Side-chain swaps in a minibinder against a putative thioesterase

The target is a putative thioesterase domain from a gammaproteobacterial protein. The binding site spans helices, loops and strands, mixing hydrophobic side chains with charged ones and accessible backbone groups.

Target sequence: MTLDELKKVMSPYLLEGYKQDNIDIEKYNFFEEDGKNTFTFNLKIKESFMSSQYGIFFSGITAEVWIYQACVVLAHLDNDMFQQRKEIVLQEKKVNYLKPVPADNVKVSATIVEKRTTSKGQIQYKFDINVSNAIVGYGVAIF

The starting design is a 91-residue minibinder: HSRFLFDLLTFELIHLIRLLSNSLPGVDEEVFESYIEQARSVDDLDELSDLLEEVREYMREITKGHYGFLYFYDSLFDFLFDQVRRAIASS

Structure prediction before any mutation:
Amino acid sequence: MTLDELKKVMSPYLLEGYKQDNIDIEKYNFFEEDGKNTFTFNLKIKESFMSSQYGIFFSGITAEVWIYQACVVLAHLDNDMFQQRKEIVLQEKKVNYLKPVPADNVKVSATIVEKRTTSKGQIQYKFDINVSNAIVGYGVAIF
Amino acid sequence: HSRFLFDLLTFELIHLIRLLSNSLPGVDEEVFESYIEQARSVDDLDELSDLLEEVREYMREITKGHYGFLYFYDSLFDFLFDQVRRAIASS
């Protein structure tokens, strides 16, 4: 998957609206580990939206957006869909915020741990979610 | 301690409002700018919670007909409400 293909399948609503922080994708990887497909973003935060009083940090709202984007990209990769984007419909998400995400080391990972086909022919995924070992949990979505 | 947490949660609300303003079709920018100014004026977690509810209801109103995204936007509010409730319980 090229960077142009990646940007085609990411949700434009969230990317276009998400310009308060200047965030670059330093790298991204798609790989299989223990029989399970995983997608990761490595992000660089160049500017925080808010207050220099607290320094540059990776906000909870920003984390939620990038978690969603990682799940969207992983669903496309799992289906070899690089030319036409399709949104996911989030059905459930439970994540625990264990500690602050280090602003200089942001890694957003999604892993397919369950996959089934619905009666309508859609694919339901359960994703394990990990953000720099600081935010962990799962999401369930229809693709 | 609690002041730091209040400032962070206020920041998160402003961040969410700007995300919604920039990502939703048919947004009335003056309404969202008014919400940002209100967020800057809240004095405690109870006021922050009240404003959160008001912004959520407005978001729900303007997202009718965009069912694919409604749950995701709601989940961002669920995140913030949970954080505010935890902050109130710990104060």

The binder's helix 1 runs across target Tyr54, Phe57, Phe49, Ile61 and Tyr18, while its helix 4 meets target Leu14, the helix from Gly60 to Tyr68, and Tyr97. Structures and outcomes here are computed, not measured, with each swap's effect inferred from how a prediction model rates the interface. Each step changes the running best and is compared with it.

The first step, Phe72Met in helix 4, is expected to hurt. The phenylalanine ring rests against target Leu14, Glu64, Val65 and Tyr68. The variant cannot be placed reliably, so we can only infer that a flexible chain fills this space less well.

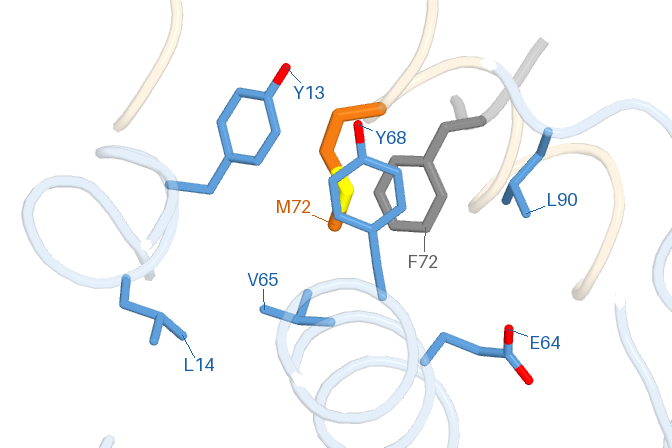
Phe72Met, with the old side chain gray, the new one orange, and target residues including Leu14, Val65 and Tyr68 blue. Throughout, dashed lines are the polar contacts of just the one model drawn; only those that persist from model to model count as bonds in the text.

Phe79Ile, further along helix 4, is computed to be unfavorable. The original ring covers target Gly60, Ile61 and Tyr97. Isoleucine's placement is uncertain, but its shorter, branched shape may be unable to span that surface.

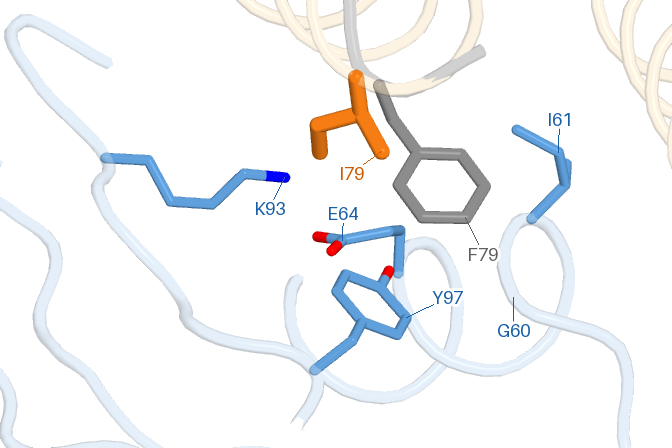
Phe79Ile beside target Gly60, Ile61 and Tyr97.

With Leu19Arg in helix 1, predicted binding is about the same. Leucine touches target Gly17 and Tyr18; arginine keeps Gly17, reaches Val65 and forms a salt bridge with Asp21. Binder His15 also stops packing against target Tyr18, so gains and losses may cancel. Leucine stays.

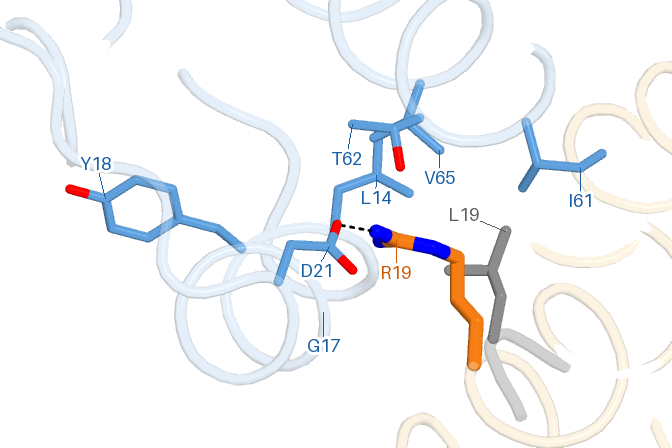
Leu19Arg among target Gly17, Tyr18, Asp21 and Val65.

Glu12Tyr in helix 1 is predicted to destabilize the complex severely. Glutamate lies against target Ser59, Gly60 and Ile61, hydrogen bonding to the backbone of Gly60 and Ile61. Carboxylates suit the free amide groups at the start of a helix, a role a bulky neutral ring probably cannot fill. No dependable pose emerges for the variant.

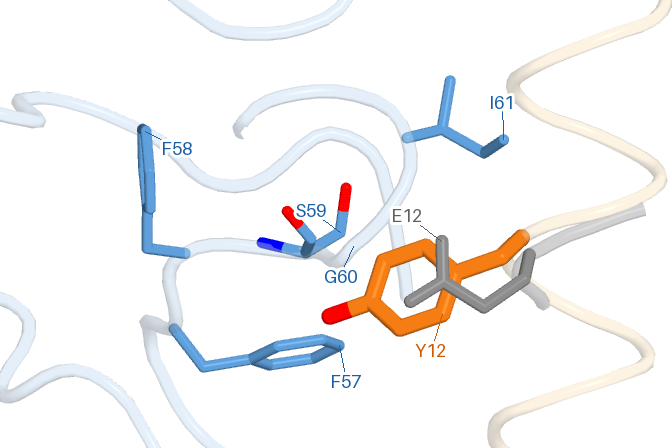
Glu12Tyr laid onto the earlier design's pose, near target Ser59, Gly60 and Ile61.

Leu76Trp in helix 4 is expected to give a much weaker binder. Leucine sits against target Glu64, and the far larger indole may not fit there, although the variant's arrangement is too uncertain to confirm crowding.

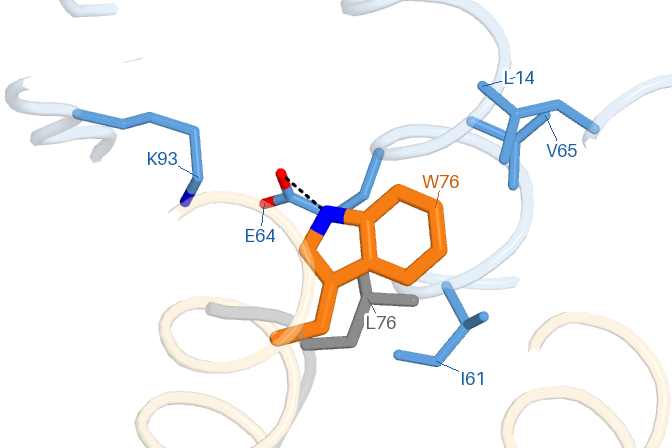
Leu76Trp near target Ile61, Glu64 and Val65.

Arg18His in helix 1 leaves predicted binding essentially unchanged. Either side chain leans on target Phe49, suggesting that this contact does not need arginine. Elsewhere, binder Phe72 gains target Tyr13, while binder Phe4 loses its packing and Asp7 its hydrogen bond with target Tyr54. The starting design remains the running best.

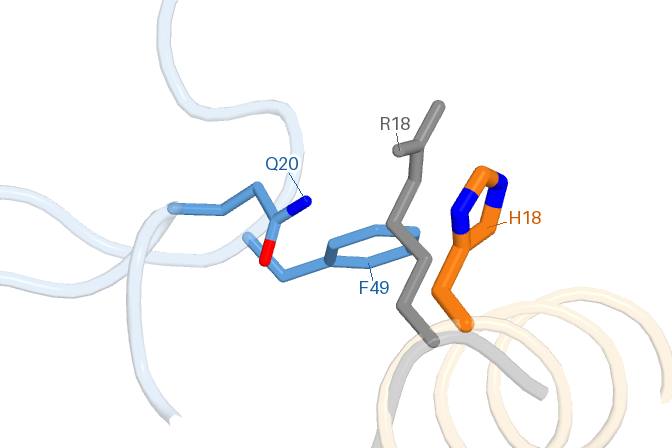
Arg18His with target Gln20 and Phe49.

Gly68Ala in helix 4 is expected to help. Glycine makes no consistent contact, whereas alanine's methyl group reaches target Glu87. Alanine also favors helices more than glycine does, so both packing and a steadier helix may contribute. This design becomes the running best.

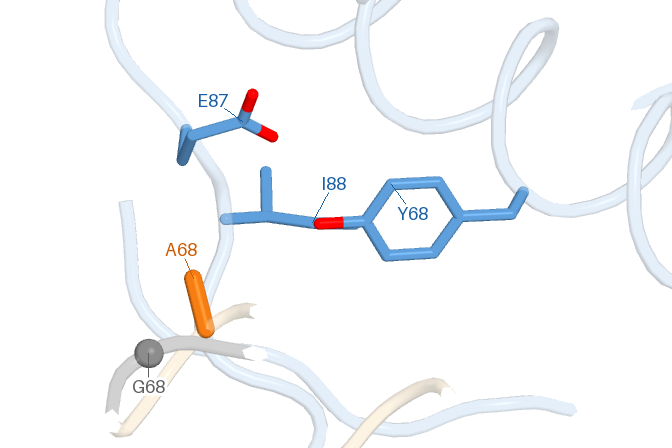
Gly68Ala beside target Tyr68, Glu87 and Ile88.

When Phe72Met is tried on this new background, predicted binding is reduced. Methionine keeps target Leu14 and Tyr68 but gives up Glu64 and Val65, consistent with poorer filling of the site. Binder Arg18, Ser23 and Leu76 gain contacts, but binder Phe4, Asp7 and Leu8 lose interactions with target Tyr54 or Phe57.

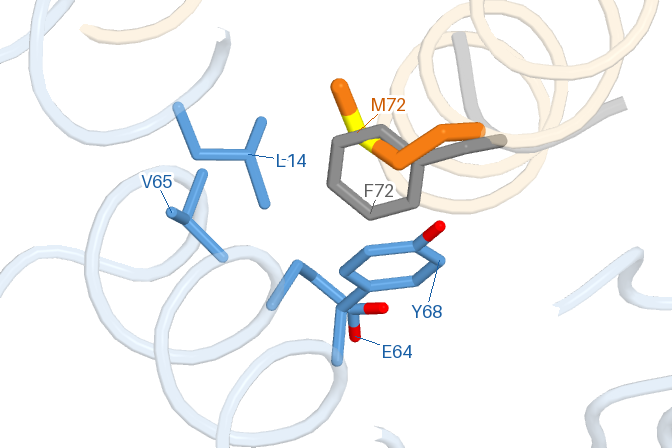
Phe72Met among target Leu14, Glu64, Val65 and Tyr68.

Phe79Leu is predicted to destabilize the complex. In the running best, the ring touches target Gly60, Ile61, Glu64 and Tyr97. Leucine retains only Glu64 and Tyr97, which suggests that hydrophobicity cannot substitute for the ring's breadth.

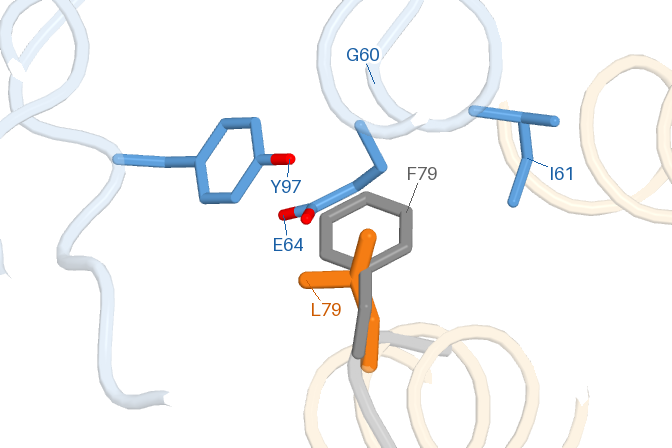
Phe79Leu with target Gly60, Ile61, Glu64 and Tyr97.

Glu12Thr is computed to be strongly unfavorable. Glutamate hydrogen bonds to the backbone of target Gly60 and Ile61, and without it the model finds no trustworthy arrangement. Threonine is small and tyrosine large, so the likelier shared problem is the missing carboxylate.

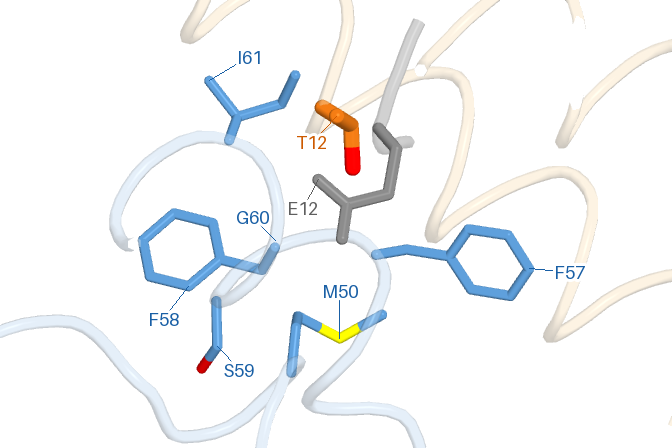
Glu12Thr near target Ser59, Gly60 and Ile61.

His15Lys in helix 1 is expected neither to help nor to hurt. Histidine contacts target Tyr18, Phe49 and Ile61 and hydrogen bonds to Thr62. Lysine instead touches target Ser59 and forms a salt bridge with Asp21, while binder Ala68 loses target Glu87. The trade appears even, and histidine stays.

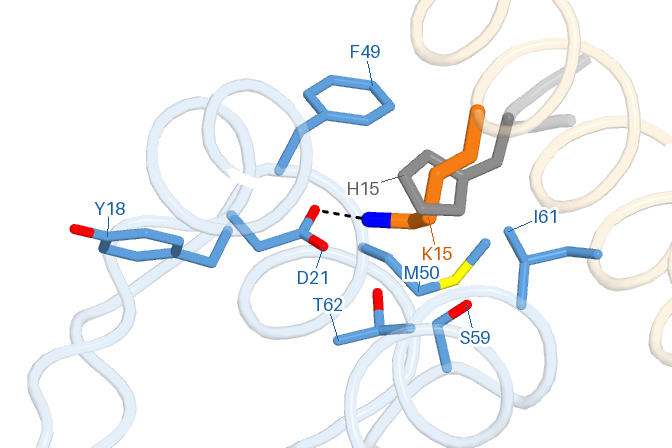
His15Lys among target Tyr18, Asp21, Ser59 and Thr62.

With Tyr71Arg in helix 4, predicted binding is improved. Tyrosine rests on target Val89, whereas arginine hydrogen bonds to the backbone of Leu90 and Gln91 in the same strand. Its long side chain, tipped with hydrogen bond donors, plausibly suits exposed carbonyls there. Binder Tyr67 takes over the contact with target Val89, and the swap is carried forward.

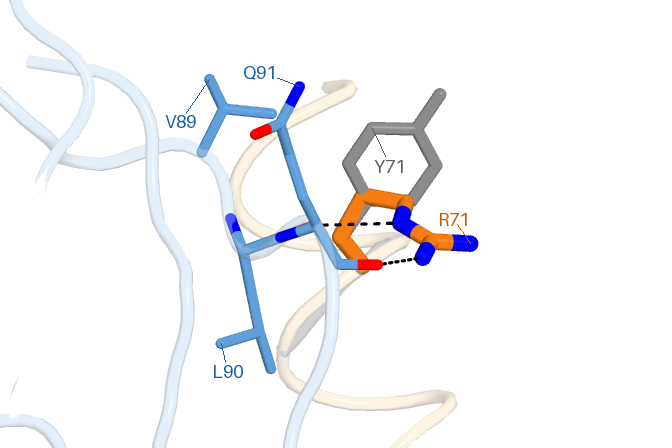
Tyr71Arg beside target Val89, Leu90 and Gln91.

Phe11Tyr in helix 1 is computed to be roughly neutral. Phenylalanine touches target Met50, and tyrosine touches both Met50 and Phe49. The hydroxyl seems to be accommodated without benefit, so the swap is not kept.

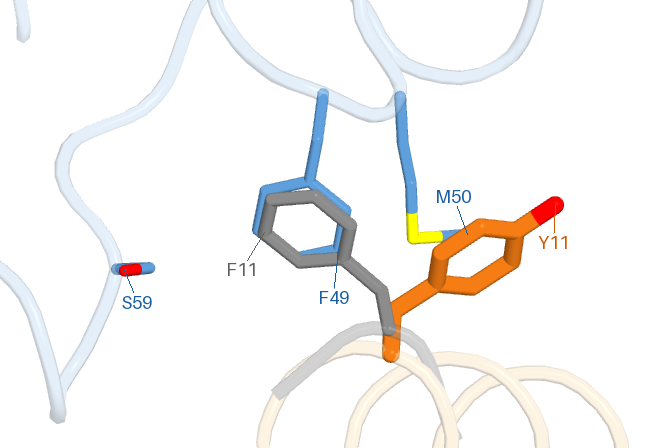
Phe11Tyr with target Phe49, Met50 and Ser59.

Leu16Val in helix 1 is predicted to stabilize the complex. Both side chains contact target Ile61, but with valine, binder Leu76 and Leu80 reach it too. Binder Arg71 adds packing against target Leu90, while binder Glu12 loses packing against target Ser59. The smaller residue may let helix 4 settle closer, and it joins the running best.

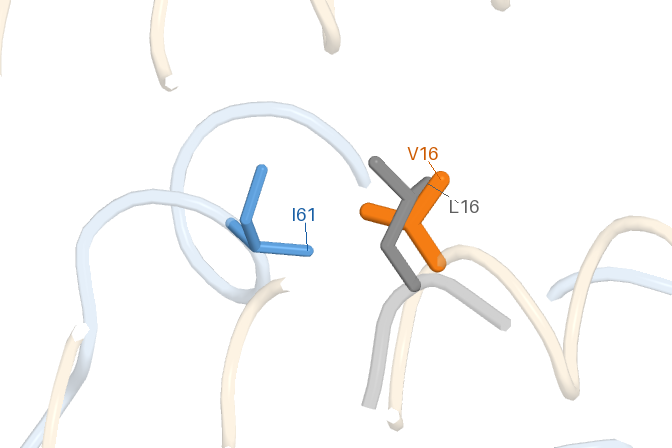
Leu16Val next to target Ile61.

Phe79Met is expected to give a weaker binder. Methionine keeps target Ile61 and Tyr97 but loses Gly60, even as binder Ile14 and Asn22 gain contacts elsewhere. Leucine also misses target Gly60, suggesting that a flat ring best covers the backbone this glycine leaves exposed.

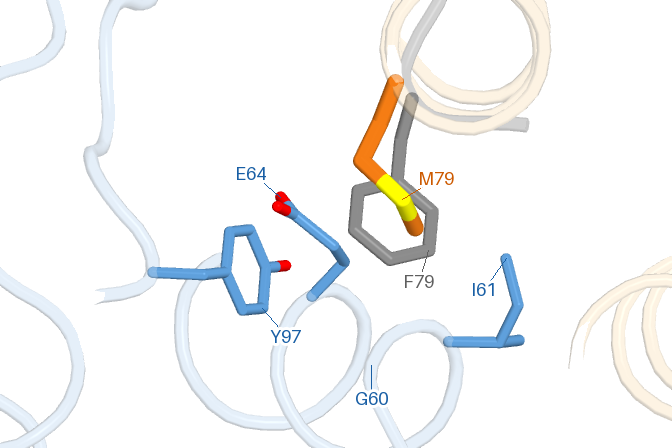
Phe79Met near target Gly60, Ile61 and Tyr97.

Phe72Tyr is expected to hurt. Phenylalanine nestles among target Leu14, Val65 and Tyr68, but tyrosine holds only Tyr68. A hydroxyl is costly to bury without a partner and may displace the ring from this hydrophobic patch.

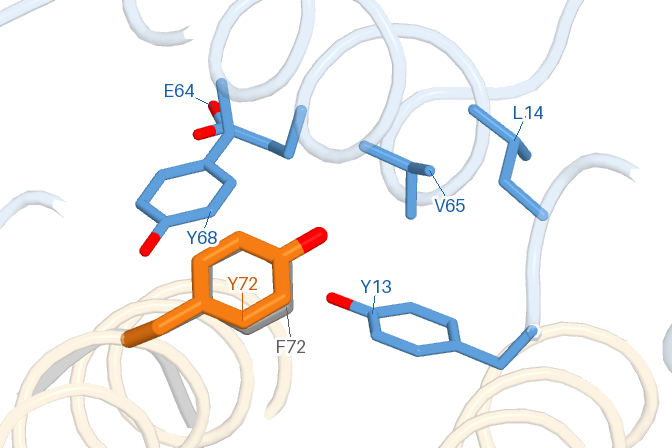
Phe72Tyr among target Leu14, Val65 and Tyr68.

After Phe79Tyr, predicted binding is practically unchanged. Either ring covers target Gly60, Ile61 and Tyr97, and binder Glu12 regains its packing against target Ser59. This position apparently needs a ring but has room for a hydroxyl. The running best keeps phenylalanine.

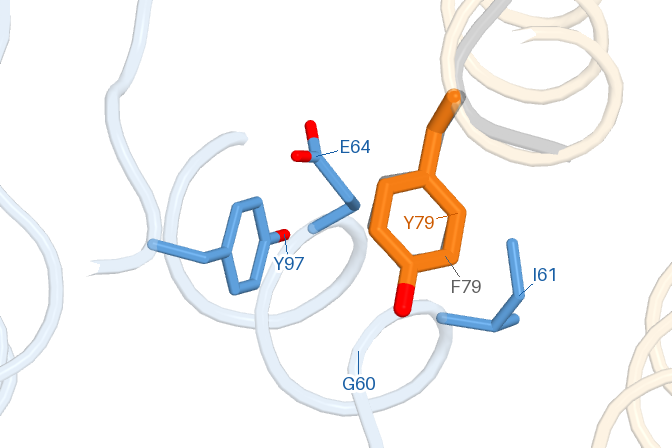
Phe79Tyr beside target Gly60, Ile61 and Tyr97.

The best design overall carries Gly68Ala + Tyr71Arg + Leu16Val and is expected to be a much stronger binder than the starting design.

Its sequence is: HSRFLFDLLTFELIHVIRLLSNSLPGVDEEVFESYIEQARSVDDLDELSDLLEEVREYMREITKGHYAFLRFYDSLFDFLFDQVRRAIASS

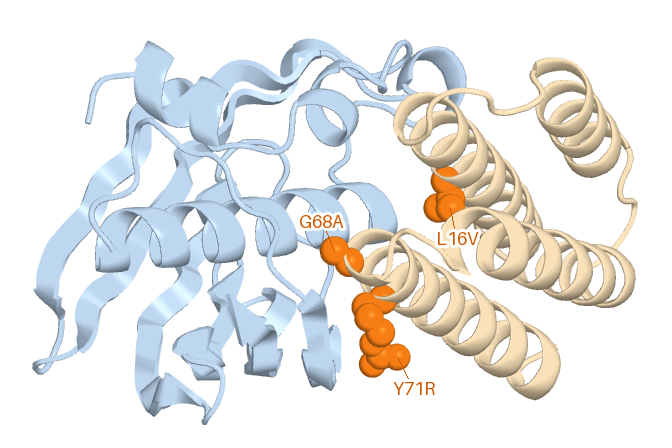
The final complex, with the target pale blue, the binder pale orange, and side chains that differ from the start as orange spheres.

For this target, the predictions favor a hydrophobic cluster around its Ile61, supported by hydrogen bonds to its backbone. On binder helix 1, that means glutamate at position 12, facing the start of the target helix at Gly60 and Ile61, and a compact valine at 16. On helix 4, they favor alanine at 68 against target Glu87, arginine at 71 for the target strand, phenylalanine at 72, leucine at 76, and either phenylalanine or tyrosine at 79.

Binder positions 11, 15, 18 and 19 tolerate the swaps tried, although new salt bridges to target Asp21 bring no net predicted gain. The predictions argue against aliphatic side chains at binder position 79 and methionine or tyrosine at 72, and most strongly against tryptophan at 76 or losing the carboxylate at 12.